Designing an antibody Fv against 3-hydroxyacyl-CoA dehydrogenase

Target, 3-hydroxyacyl-CoA dehydrogenase from Enterobacteriaceae (possibly one domain; its residues carry no prefix): MSCCWRLEGETALALSIKHHRPVVVYDLCASDTVVLAAAATNAPAATDKAVHYFQQQGKKVLRIADYPGLLVWRTVAMLINEALDAVQKGVASPQDVDTAMRLGVNYPHGPLAWGERLGWRRVLQLLENLQHHYGEERYRPSSLLRQKALMEKHHEQ

Starting Fv (heavy chain H: and light chain L:, each numbered sequentially): VH: QVQLQETGGGLVQPGGSMKISCVTSGFTLSSSDMSWVRQSPGKGLEWVAEIWGELYFATTYYAPSVKGRFTVSRDDSQNMVYLQMNNLRAEDTGIYYCAQTNPRYRSLDYWGQGTTVTVSS VL: DIVLTQTPLTLPVSPGQRATISCRASQSLTAAKYNALNWYQQKPGQPPKLLVHAASKLESGVPARFSGSGSGTDFTLTIHPVEPEDFATYYCQQFLQDPLTFGGGTKLEIK

The predicted pose of the binder on its target:
Amino acid sequence: MSCCWRLEGETALALSIKHHRPVVVYDLCASDTVVLAAAATNAPAATDKAVHYFQQQGKKVLRIADYPGLLVWRTVAMLINEALDAVQKGVASPQDVDTAMRLGVNYPHGPLAWGERLGWRRVLQLLENLQHHYGEERYRPSSLLRQKALMEKHHEQ
Amino acid sequence: QVQLQETGGGLVQPGGSMKISCVTSGFTLSSSDMSWVRQSPGKGLEWVAEIWGELYFATTYYAPSVKGRFTVSRDDSQNMVYLQMNNLRAEDTGIYYCAQTNPRYRSLDYWGQGTTVTVSS
Amino acid sequence: DIVLTQTPLTLPVSPGQRATISCRASQSLTAAKYNALNWYQQKPGQPPKLLVHAASKLESGVPARFSGSGSGTDFTLTIHPVEPEDFATYYCQQFLQDPLTFGGGTKLEIK
Repeated sequence: MSCCWRLEGETALALSIKHHRPVVVYDLCASDTVVLAAAATNAPAATDKAVHYFQQQGKKVLRIADYPGLLVWRTVAMLINEALDAVQKGVASPQDVDTAMRLGVNYPHGPLAWGERLGWRRVLQLLENLQHHYGEERYRPSSLLRQKALMEKHHEQ
Repeated sequence: QVQLQETGGGLVQPGGSMKISCVTSGFTLSSSDMSWVRQSPGKGLEWVAEIWGELYFATTYYAPSVKGRFTVSRDDSQNMVYLQMNNLRAEDTGIYYCAQTNPRYRSLDYWGQGTTVTVSS
Repeated sequence: DIVLTQTPLTLPVSPGQRATISCRASQSLTAAKYNALNWYQQKPGQPPKLLVHAASKLESGVPARFSGSGSGTDFTLTIHPVEPEDFATYYCQQFLQDPLTFGGGTKLEIK
């Protein structure tokens, strides 16, 4: 299998150049579908091999453009950031946000639980990459996200 | 129909290590959250660890009483969930259940029969 | 950690009577108008079995004689009328925050 990376906020092209090999990045898998993007520098056979690998596992493969955050990760990161902003502003408690998402919207897990389990630094890095790439205010990391990412780094030492 | 079966329990000395397993069938393990829960006469039911489905990068959580000593893992191709237990203590003695965790209600919807772990000299 | 205190520890009842089991939480389990508490039944030699989720919602196949209620810090599981197969230990469990925690159990015994 060519190098298949989980989405960490870098494009497949950036990773391919950094590691000197063909790269495919893939997104969160919401069902039997895999969303992925391939580095523009990949030989076609390398990309085809990665696509075939997921198809052999019974996945439908959707190939999209190689932009930071692809589709699902970008959406999840923005939801996490918005939830933290609401908590920071006193609009809702962390429990209220996650409970409303799980039980009111039938969403598996809540945005605060996602951030905690996936890693606050990983979410922060994705949003910073999105903000740098697109320059849009909606990707600006909240102060609370930055605080949680800093606390996470401290505890890992 | 959902079936869960724990194996690998037994007697172990304090400070020892043990790995227990959960064999699953009747559902798609790769998309399922799974938990380990233990039960003892002194402490009752205690949630030990959780591992999320592959869709969420199989991320893990551990109760404070076991964090740093226990490791939960999964092998979805073999329909297996594991719990590696290191530096075992007398208070880790109990019946260990694996259970399928509901991602909305965090209820333990289906449980195995349990395997007994005894930590004693 | 959220502590769940169940009372009574042992509840002797006769078949046909009403049984009421209490679970008190060390902090409110109500968030965004939902109650983050589940109930389980455990018979000897068996694993626990989920009966009620979200305080009041009965699992499929659970008899209507079971009902859950409450909010905030105070929750109850009610069995009316008690049947012979209901003699077991009952546990509450909160899912408001990690770690998931359980009550100490209430053993329903034949009087």

Every structure and outcome here reflects a computed prediction, and none was measured in a laboratory.

Round 1. The variant with H:E54S, H:L55N and H:F57V showed a predicted loss in affinity against the starting design. In CDR-H2, H:E54 had grazed R6, H:L55 had rested on C29 and A30, and H:F57 had packed against R6, L28, W73 and L118. The variant could not be placed reliably. Shrinking the aromatic residue and making the leucine polar plausibly removed hydrophobic packing. The starting design remained the current lead.

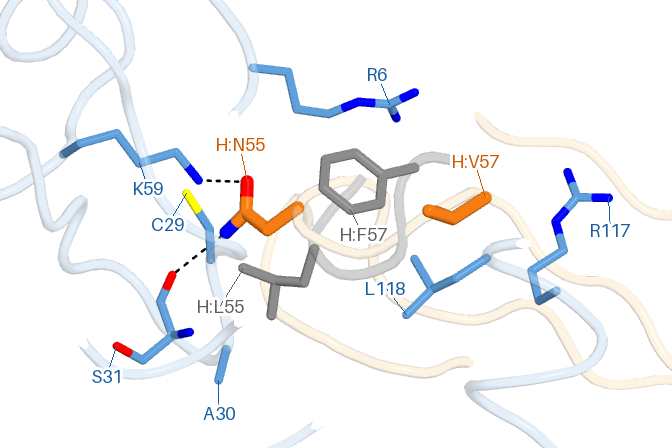
H:L55N and H:F57V near R6, C29, A30 and L118, with old side chains gray, new ones orange and target residues blue. Only one of the repeated predictions is pictured each time, with dashes for its possible hydrogen bonds; the description keeps to bonds found in a majority of the models.

Round 2. Following H:F57W, H:R104S and L:L96I, the target was predicted to be bound better than by the current lead. H:W57 kept R6, W73 and L118 and exchanged L28 for V76, suggesting that the larger ring suited this hydrophobic patch of helical residues. In CDR-H3, H:S104 gave up the arginine's side-chain hydrogen bonds to R102, L103 and N106 but kept its backbone bond to R102. Next door, H:P103 gained a backbone hydrogen bond with H109. L:I96, in CDR-L3, lay against Q95 as the leucine had. All three mutations were carried forward, sharing the credit.

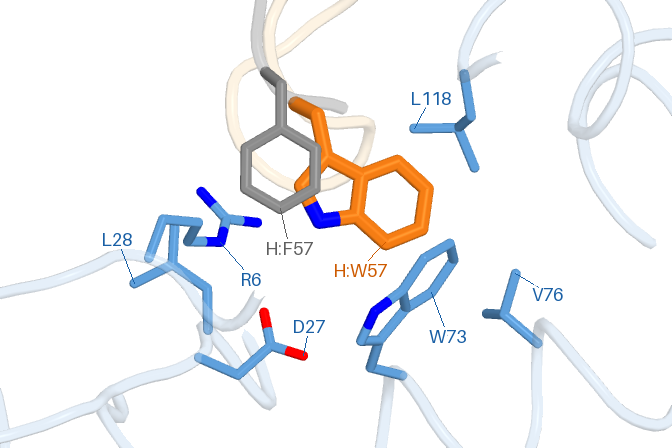
H:F57W among R6, L28, W73, V76 and L118.

Round 3. Carrying H:E50P, H:Y56N and H:Y105F, the binder was predicted to bind far worse than the current lead. H:E50 had formed a salt bridge with R117, H:Y56 had covered the loop residues P108 and H109, and H:Y105 had leaned on L103. No dependable pose emerged. Proline cannot pair with arginine and may have distorted the backbone, while asparagine offers much less packing surface than tyrosine.

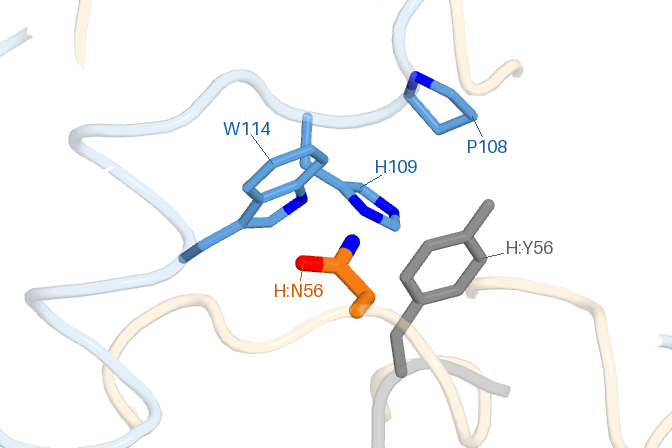
H:Y56N, laid onto the earlier design's pose, beside P108, H109 and W114.

Round 4. For H:L55I, L:A32I and L:D98N, predicted affinity was severely compromised. H:L55 had touched L28 and A30, L:A32 in CDR-L1 had sat against D96 and A100 with a backbone hydrogen bond to D96, and L:D98 had formed a salt bridge with R117. The new arrangement was uncertain. Neutralizing a partner of R117 and crowding a helix with a branched side chain were both plausible costs.

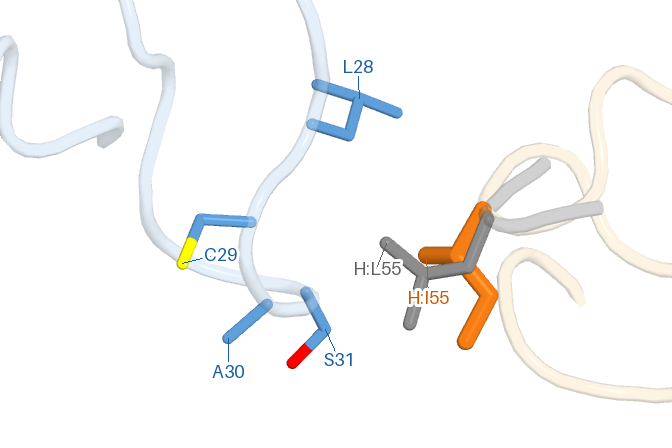
H:L55I, laid onto the earlier design's pose, beside L28, C29, A30 and S31.

Round 5. The computed reading of H:S31K, H:N102Q and L:A36L was a probable gain in affinity. None of the original residues had held a steady contact. L:L36 now reached T99, H:K31 in CDR-H1 brushed the target's S31, and H:Q102 still had no lasting partner. H:Y56 also gained W114, although H:W52 lost A113 and H:P103 lost its packing and backbone bond with H109. Longer side chains at the edge of the interface may have added useful surface. This variant became the current lead.

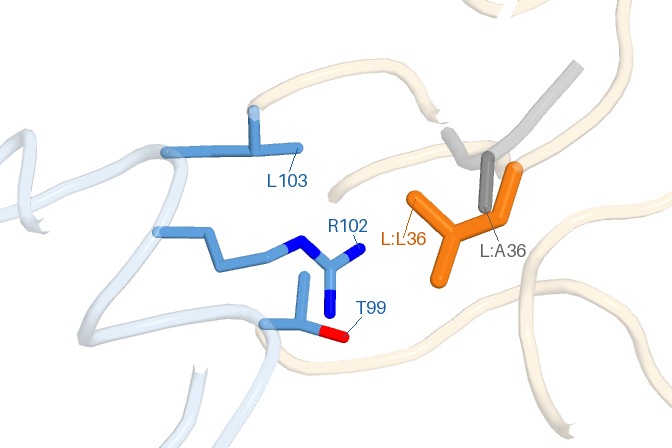
L:A36L beside T99, R102 and L103.

Round 6. Introduced into the binder, H:D33T, H:Y56K and H:R106S gave a sharply reduced predicted affinity. H:T33 only skimmed H109, to which the aspartate had hydrogen-bonded. H:K56 left P108, H109 and W114 for Y26, near the like charge of K59. H:S106 removed a positive charge near R117 and bonded to R102, and H:K31 gained a salt bridge with D32. These apparently failed to offset the lost aromatic packing and hydrogen bonding.

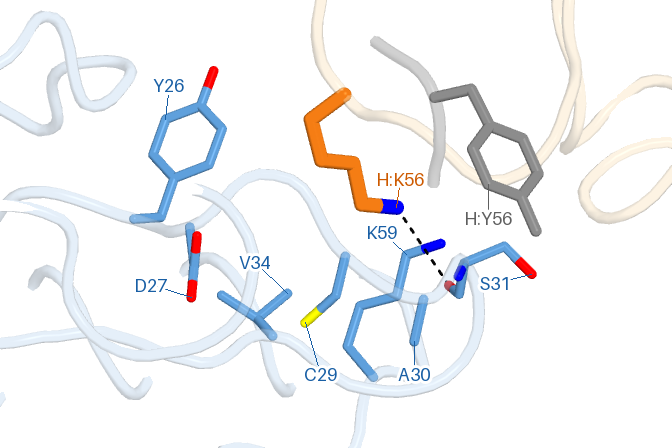
H:Y56K near Y26, C29 and K59, with the old binder laid onto the new pose.

Round 7. The variant with H:L55F, H:Y56V and H:S104R showed essentially no change in predicted affinity. H:F55 took over H109 and W114, while H:V56 moved to Y26 and C29, forming a backbone hydrogen bond with the latter. H:R104 traded the backbone bond to R102 for packing against L103 and a bond to N106. One aromatic ring seemed to substitute for another, in an arrangement that even tolerated losing the bond from H:D33 to H109. The current lead was kept.

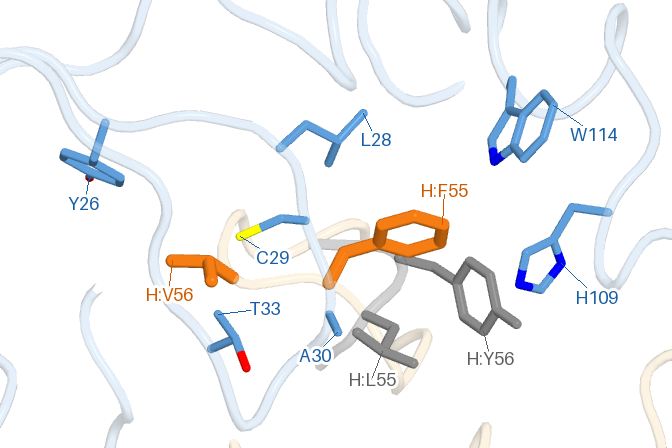
H:Y56V and H:L55F near Y26, C29, H109 and W114, with the old binder laid onto the new pose.

Round 8. Following H:L55Y, H:W57F and H:P103Y, the target was expected to be bound about as well as by the current lead. In that lead, H:W57 nestled among R6, L7, D27, V72, W73, V76, W114 and L118 and hydrogen-bonded to D27. Phenylalanine kept the hydrophobic partners but lost R6 and D27. Meanwhile, H:Y55 added hydrogen bonds to K59 and the backbone of S31, and H:Y103 reached H109 as well as P108. Gains and losses may have cancelled, and the mutations were not adopted.

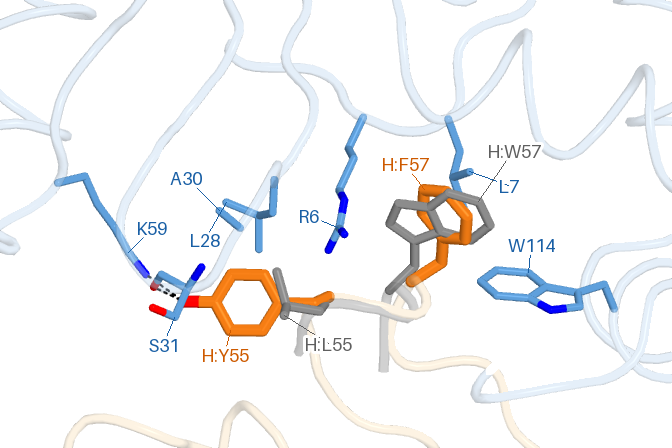
H:W57F and H:L55Y near R6, L7, S31, K59 and W114.

Round 9. Carrying H:L55Y, L:Y34W and L:I96F, the binder was modelled as binding worse than the current lead. This time H:Y55 met only A30, losing L28 and making neither hydrogen bond seen in round 8. L:W34 still lay against T99 and L103 but lost the tyrosine's bond to the L103 backbone, and L:F96 merely retained Q95. H:E54 and H:W57 also let go of R6. The bigger rings seemed to disturb existing contacts without finding new partners.

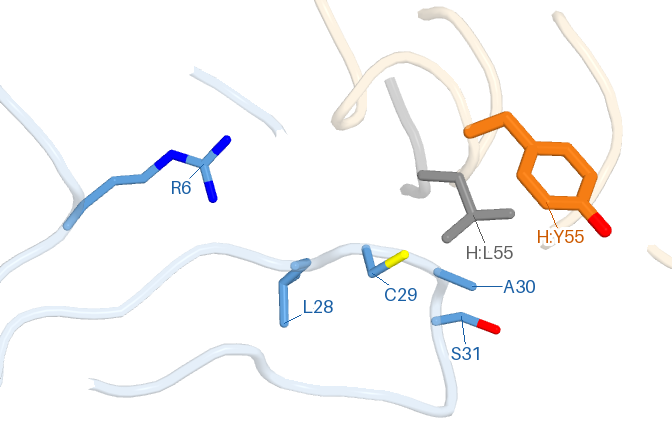
H:L55Y beside R6, L28, A30 and S31.

Round 10. For H:W57F, H:P103F and L:A32L, predicted affinity was compromised. As in round 8, H:F57 lost R6 and D27 while a ring at H:103 gained H109. Here, however, L:L32 also lost the alanine's backbone bond to D96 and its contact with T99, resting on D96 and A100. Together with round 4, this suggested that the helix left little room at L:32, although neither round isolated that position.

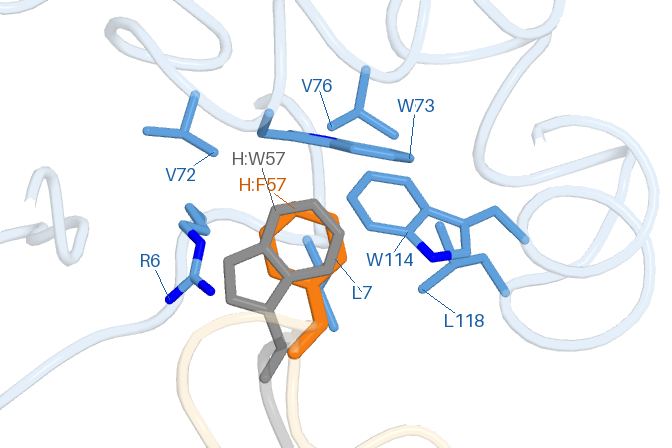
H:W57F among L7, V72, W73, V76, W114 and L118.

Round 11. The computed reading of H:E50L, H:L55E and H:Y105M was a large loss in affinity. The original residues had supplied a salt bridge to R117, packing against L28 and A30, and contact with L103, respectively. The variant found no trustworthy pose. As in round 3, R117 was deprived of an acidic partner, and a charge beside the nonpolar L28 and A30 may have added to the penalty.

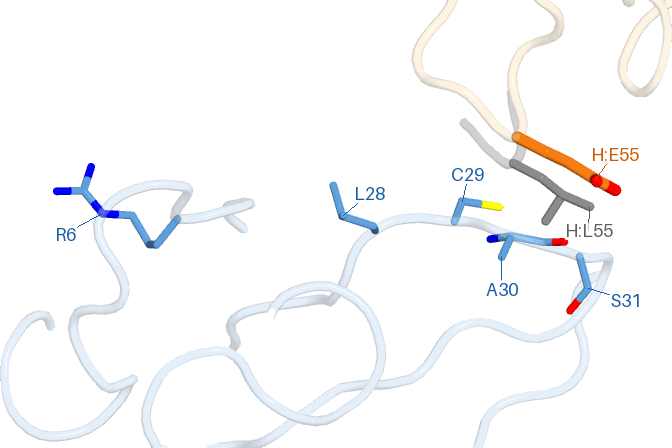
H:L55E beside R6, L28, C29 and A30.

Round 12. Introduced together, H:D33N, H:Y56F and H:Y105F gave a much lower predicted affinity. Both phenylalanines preserved the tyrosines' packing, but H:N33 lost the hydrogen bond to H109 and scarcely reached it. The bonds from H:E54 to R6 and from H:W57 to D27 also disappeared. Since round 7 had tolerated losing the H109 and R6 bonds, the contacts did not fully explain so large a drop. The aspartate's charge may itself have mattered.

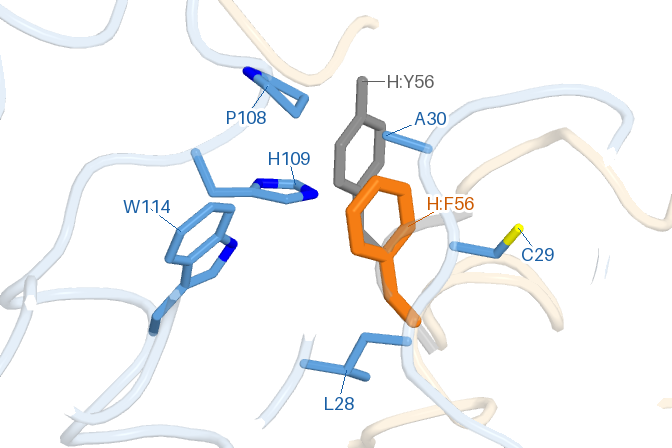
H:Y56F beside P108, H109 and W114.

Round 13. The variant with H:W57M, H:S104R and L:Y34R showed a steep predicted loss in affinity. Of the tryptophan's broad pocket, H:M57 retained only W73. L:R34 stayed on T99 and L103 but lost the bond to the L103 backbone. H:R104 recovered its original hydrogen bonds, which apparently could not make up for a thin, flexible side chain leaving the pocket largely unfilled.

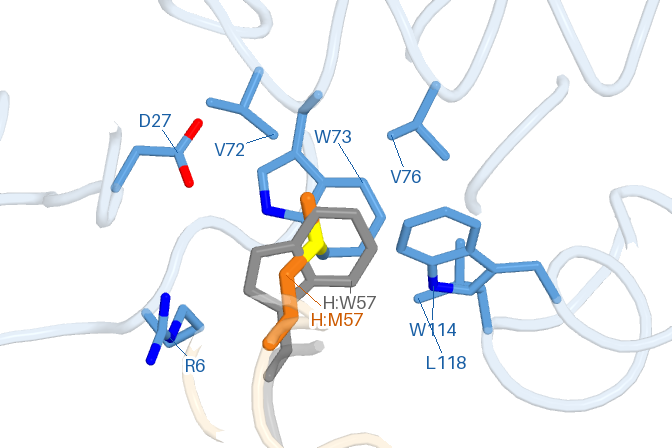
H:W57M among D27, V72, W73, V76, W114 and L118.

Round 14. Following H:W57H, H:S104Q and L:Y34M, the target was predicted to be bound far more weakly than by the current lead. The complex was too uncertain to assign new contacts. Histidine, smaller and more polar than tryptophan, probably suited the pocket poorly, and methionine lacked the hydroxyl that L:Y34 had offered to L103. The bond from H:S104 to R102 had used the backbone, so the glutamine's effect was harder to judge.

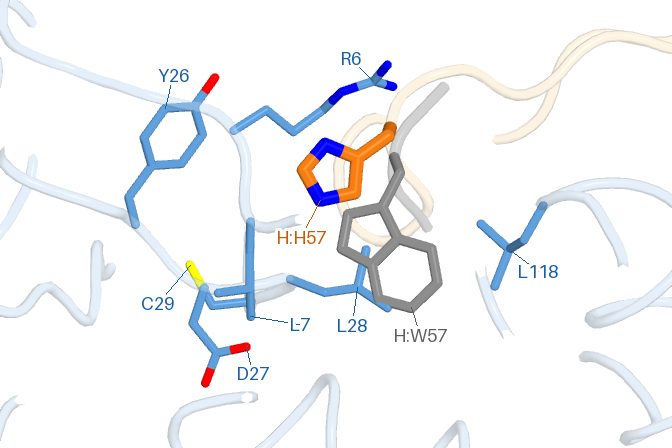
H:W57H near R6, L7, D27 and L118.

Round 15. Carrying H:G53A, H:P103Y and H:Y105I, the binder was predicted to bind better than the current lead. H:Y103 spanned P108 and H109, where proline had met only P108, and H:T59 gained L118. H:I105 kept just a faint touch on L103. H:A53, like the glycine, made no steady contact, though it may have stiffened CDR-H2. The new ring plausibly helped, but rounds 8 and 10, both lacking H:W57, showed that it did not guarantee a gain. All three mutations were kept.

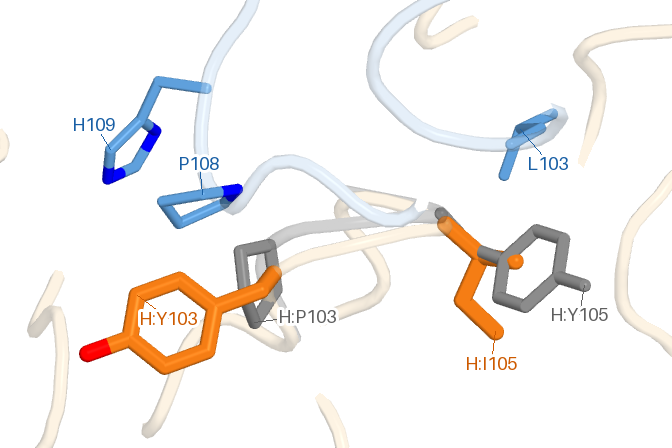
H:P103Y and H:Y105I beside L103, P108 and H109.

Round 16. For H:D33Y, H:W57F and L:I96L, predicted affinity was heavily compromised. The replaced residues had bonded to H109, filled the pocket and touched Q95, respectively, and the variant had no reliable placement. H:F57 and L:L96 had both been accommodated in the starting design, so suspicion fell mainly on the bulky, uncharged tyrosine at H:33. The current lead stood.

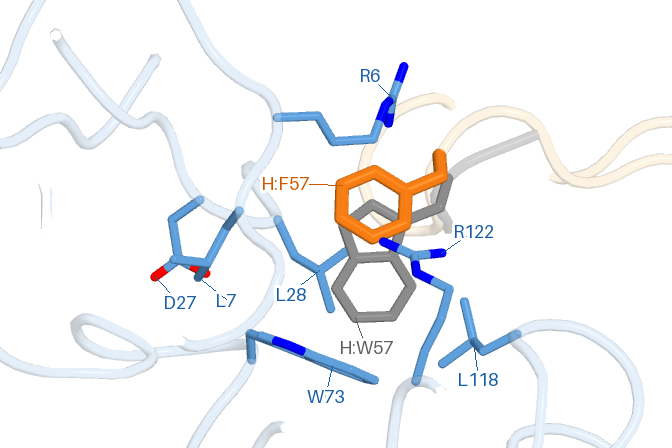
H:W57F near R6, L7, D27, W73 and L118.

The best design overall came from round 15. It carried H:S31K, H:G53A, H:F57W, H:N102Q, H:P103Y, H:R104S, H:Y105I, L:A36L and L:L96I, had a confidently modelled interface, and was predicted to bind far better than the start.

Final sequence: VH: QVQLQETGGGLVQPGGSMKISCVTSGFTLSKSDMSWVRQSPGKGLEWVAEIWAELYWATTYYAPSVKGRFTVSRDDSQNMVYLQMNNLRAEDTGIYYCAQTQYSIRSLDYWGQGTTVTVSS VL: DIVLTQTPLTLPVSPGQRATISCRASQSLTAAKYNLLNWYQQKPGQPPKLLVHAASKLESGVPARFSGSGSGTDFTLTIHPVEPEDFATYYCQQFIQDPLTFGGGTKLEIK

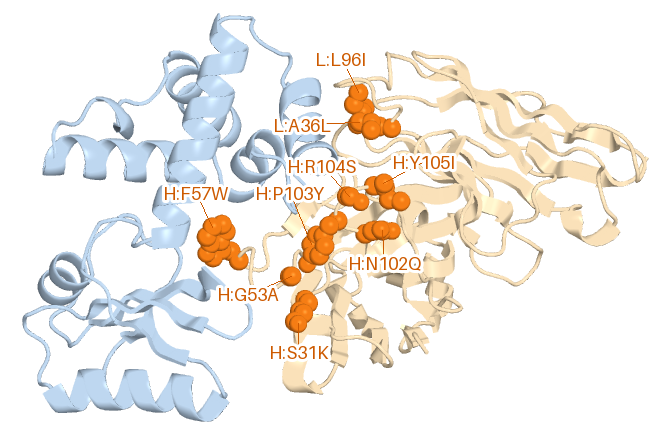
The whole final complex, with the target pale blue, the binder pale orange and side chains that differ from the start as orange spheres.

Because mutations always came in groups, the preferences at single positions remained inferences. The predictions favored tryptophan at H:57, filling the pocket lined by L7, V72, W73, V76, W114 and L118 while bonding to D27. They also favored aromatic cover over P108, H109 and W114, supplied by H:W52, H:Y56 and H:Y103, with a ring at H:55 able to stand in for the one at H:56. The preferred polar partners were acidic: H:E50 and L:D98 for R117, and H:D33 near H109. Along the stretch from Q95 to L103, the favored combination was a small L:A32, tyrosine at L:34, and aliphatic side chains at L:36 and L:96. Neither the arginine at H:104 nor the ring at H:105 was required. The predictions argued against removing those three acids, adding bulk at L:32, replacing L:Y34, or putting a small, flexible or polar side chain at H:57.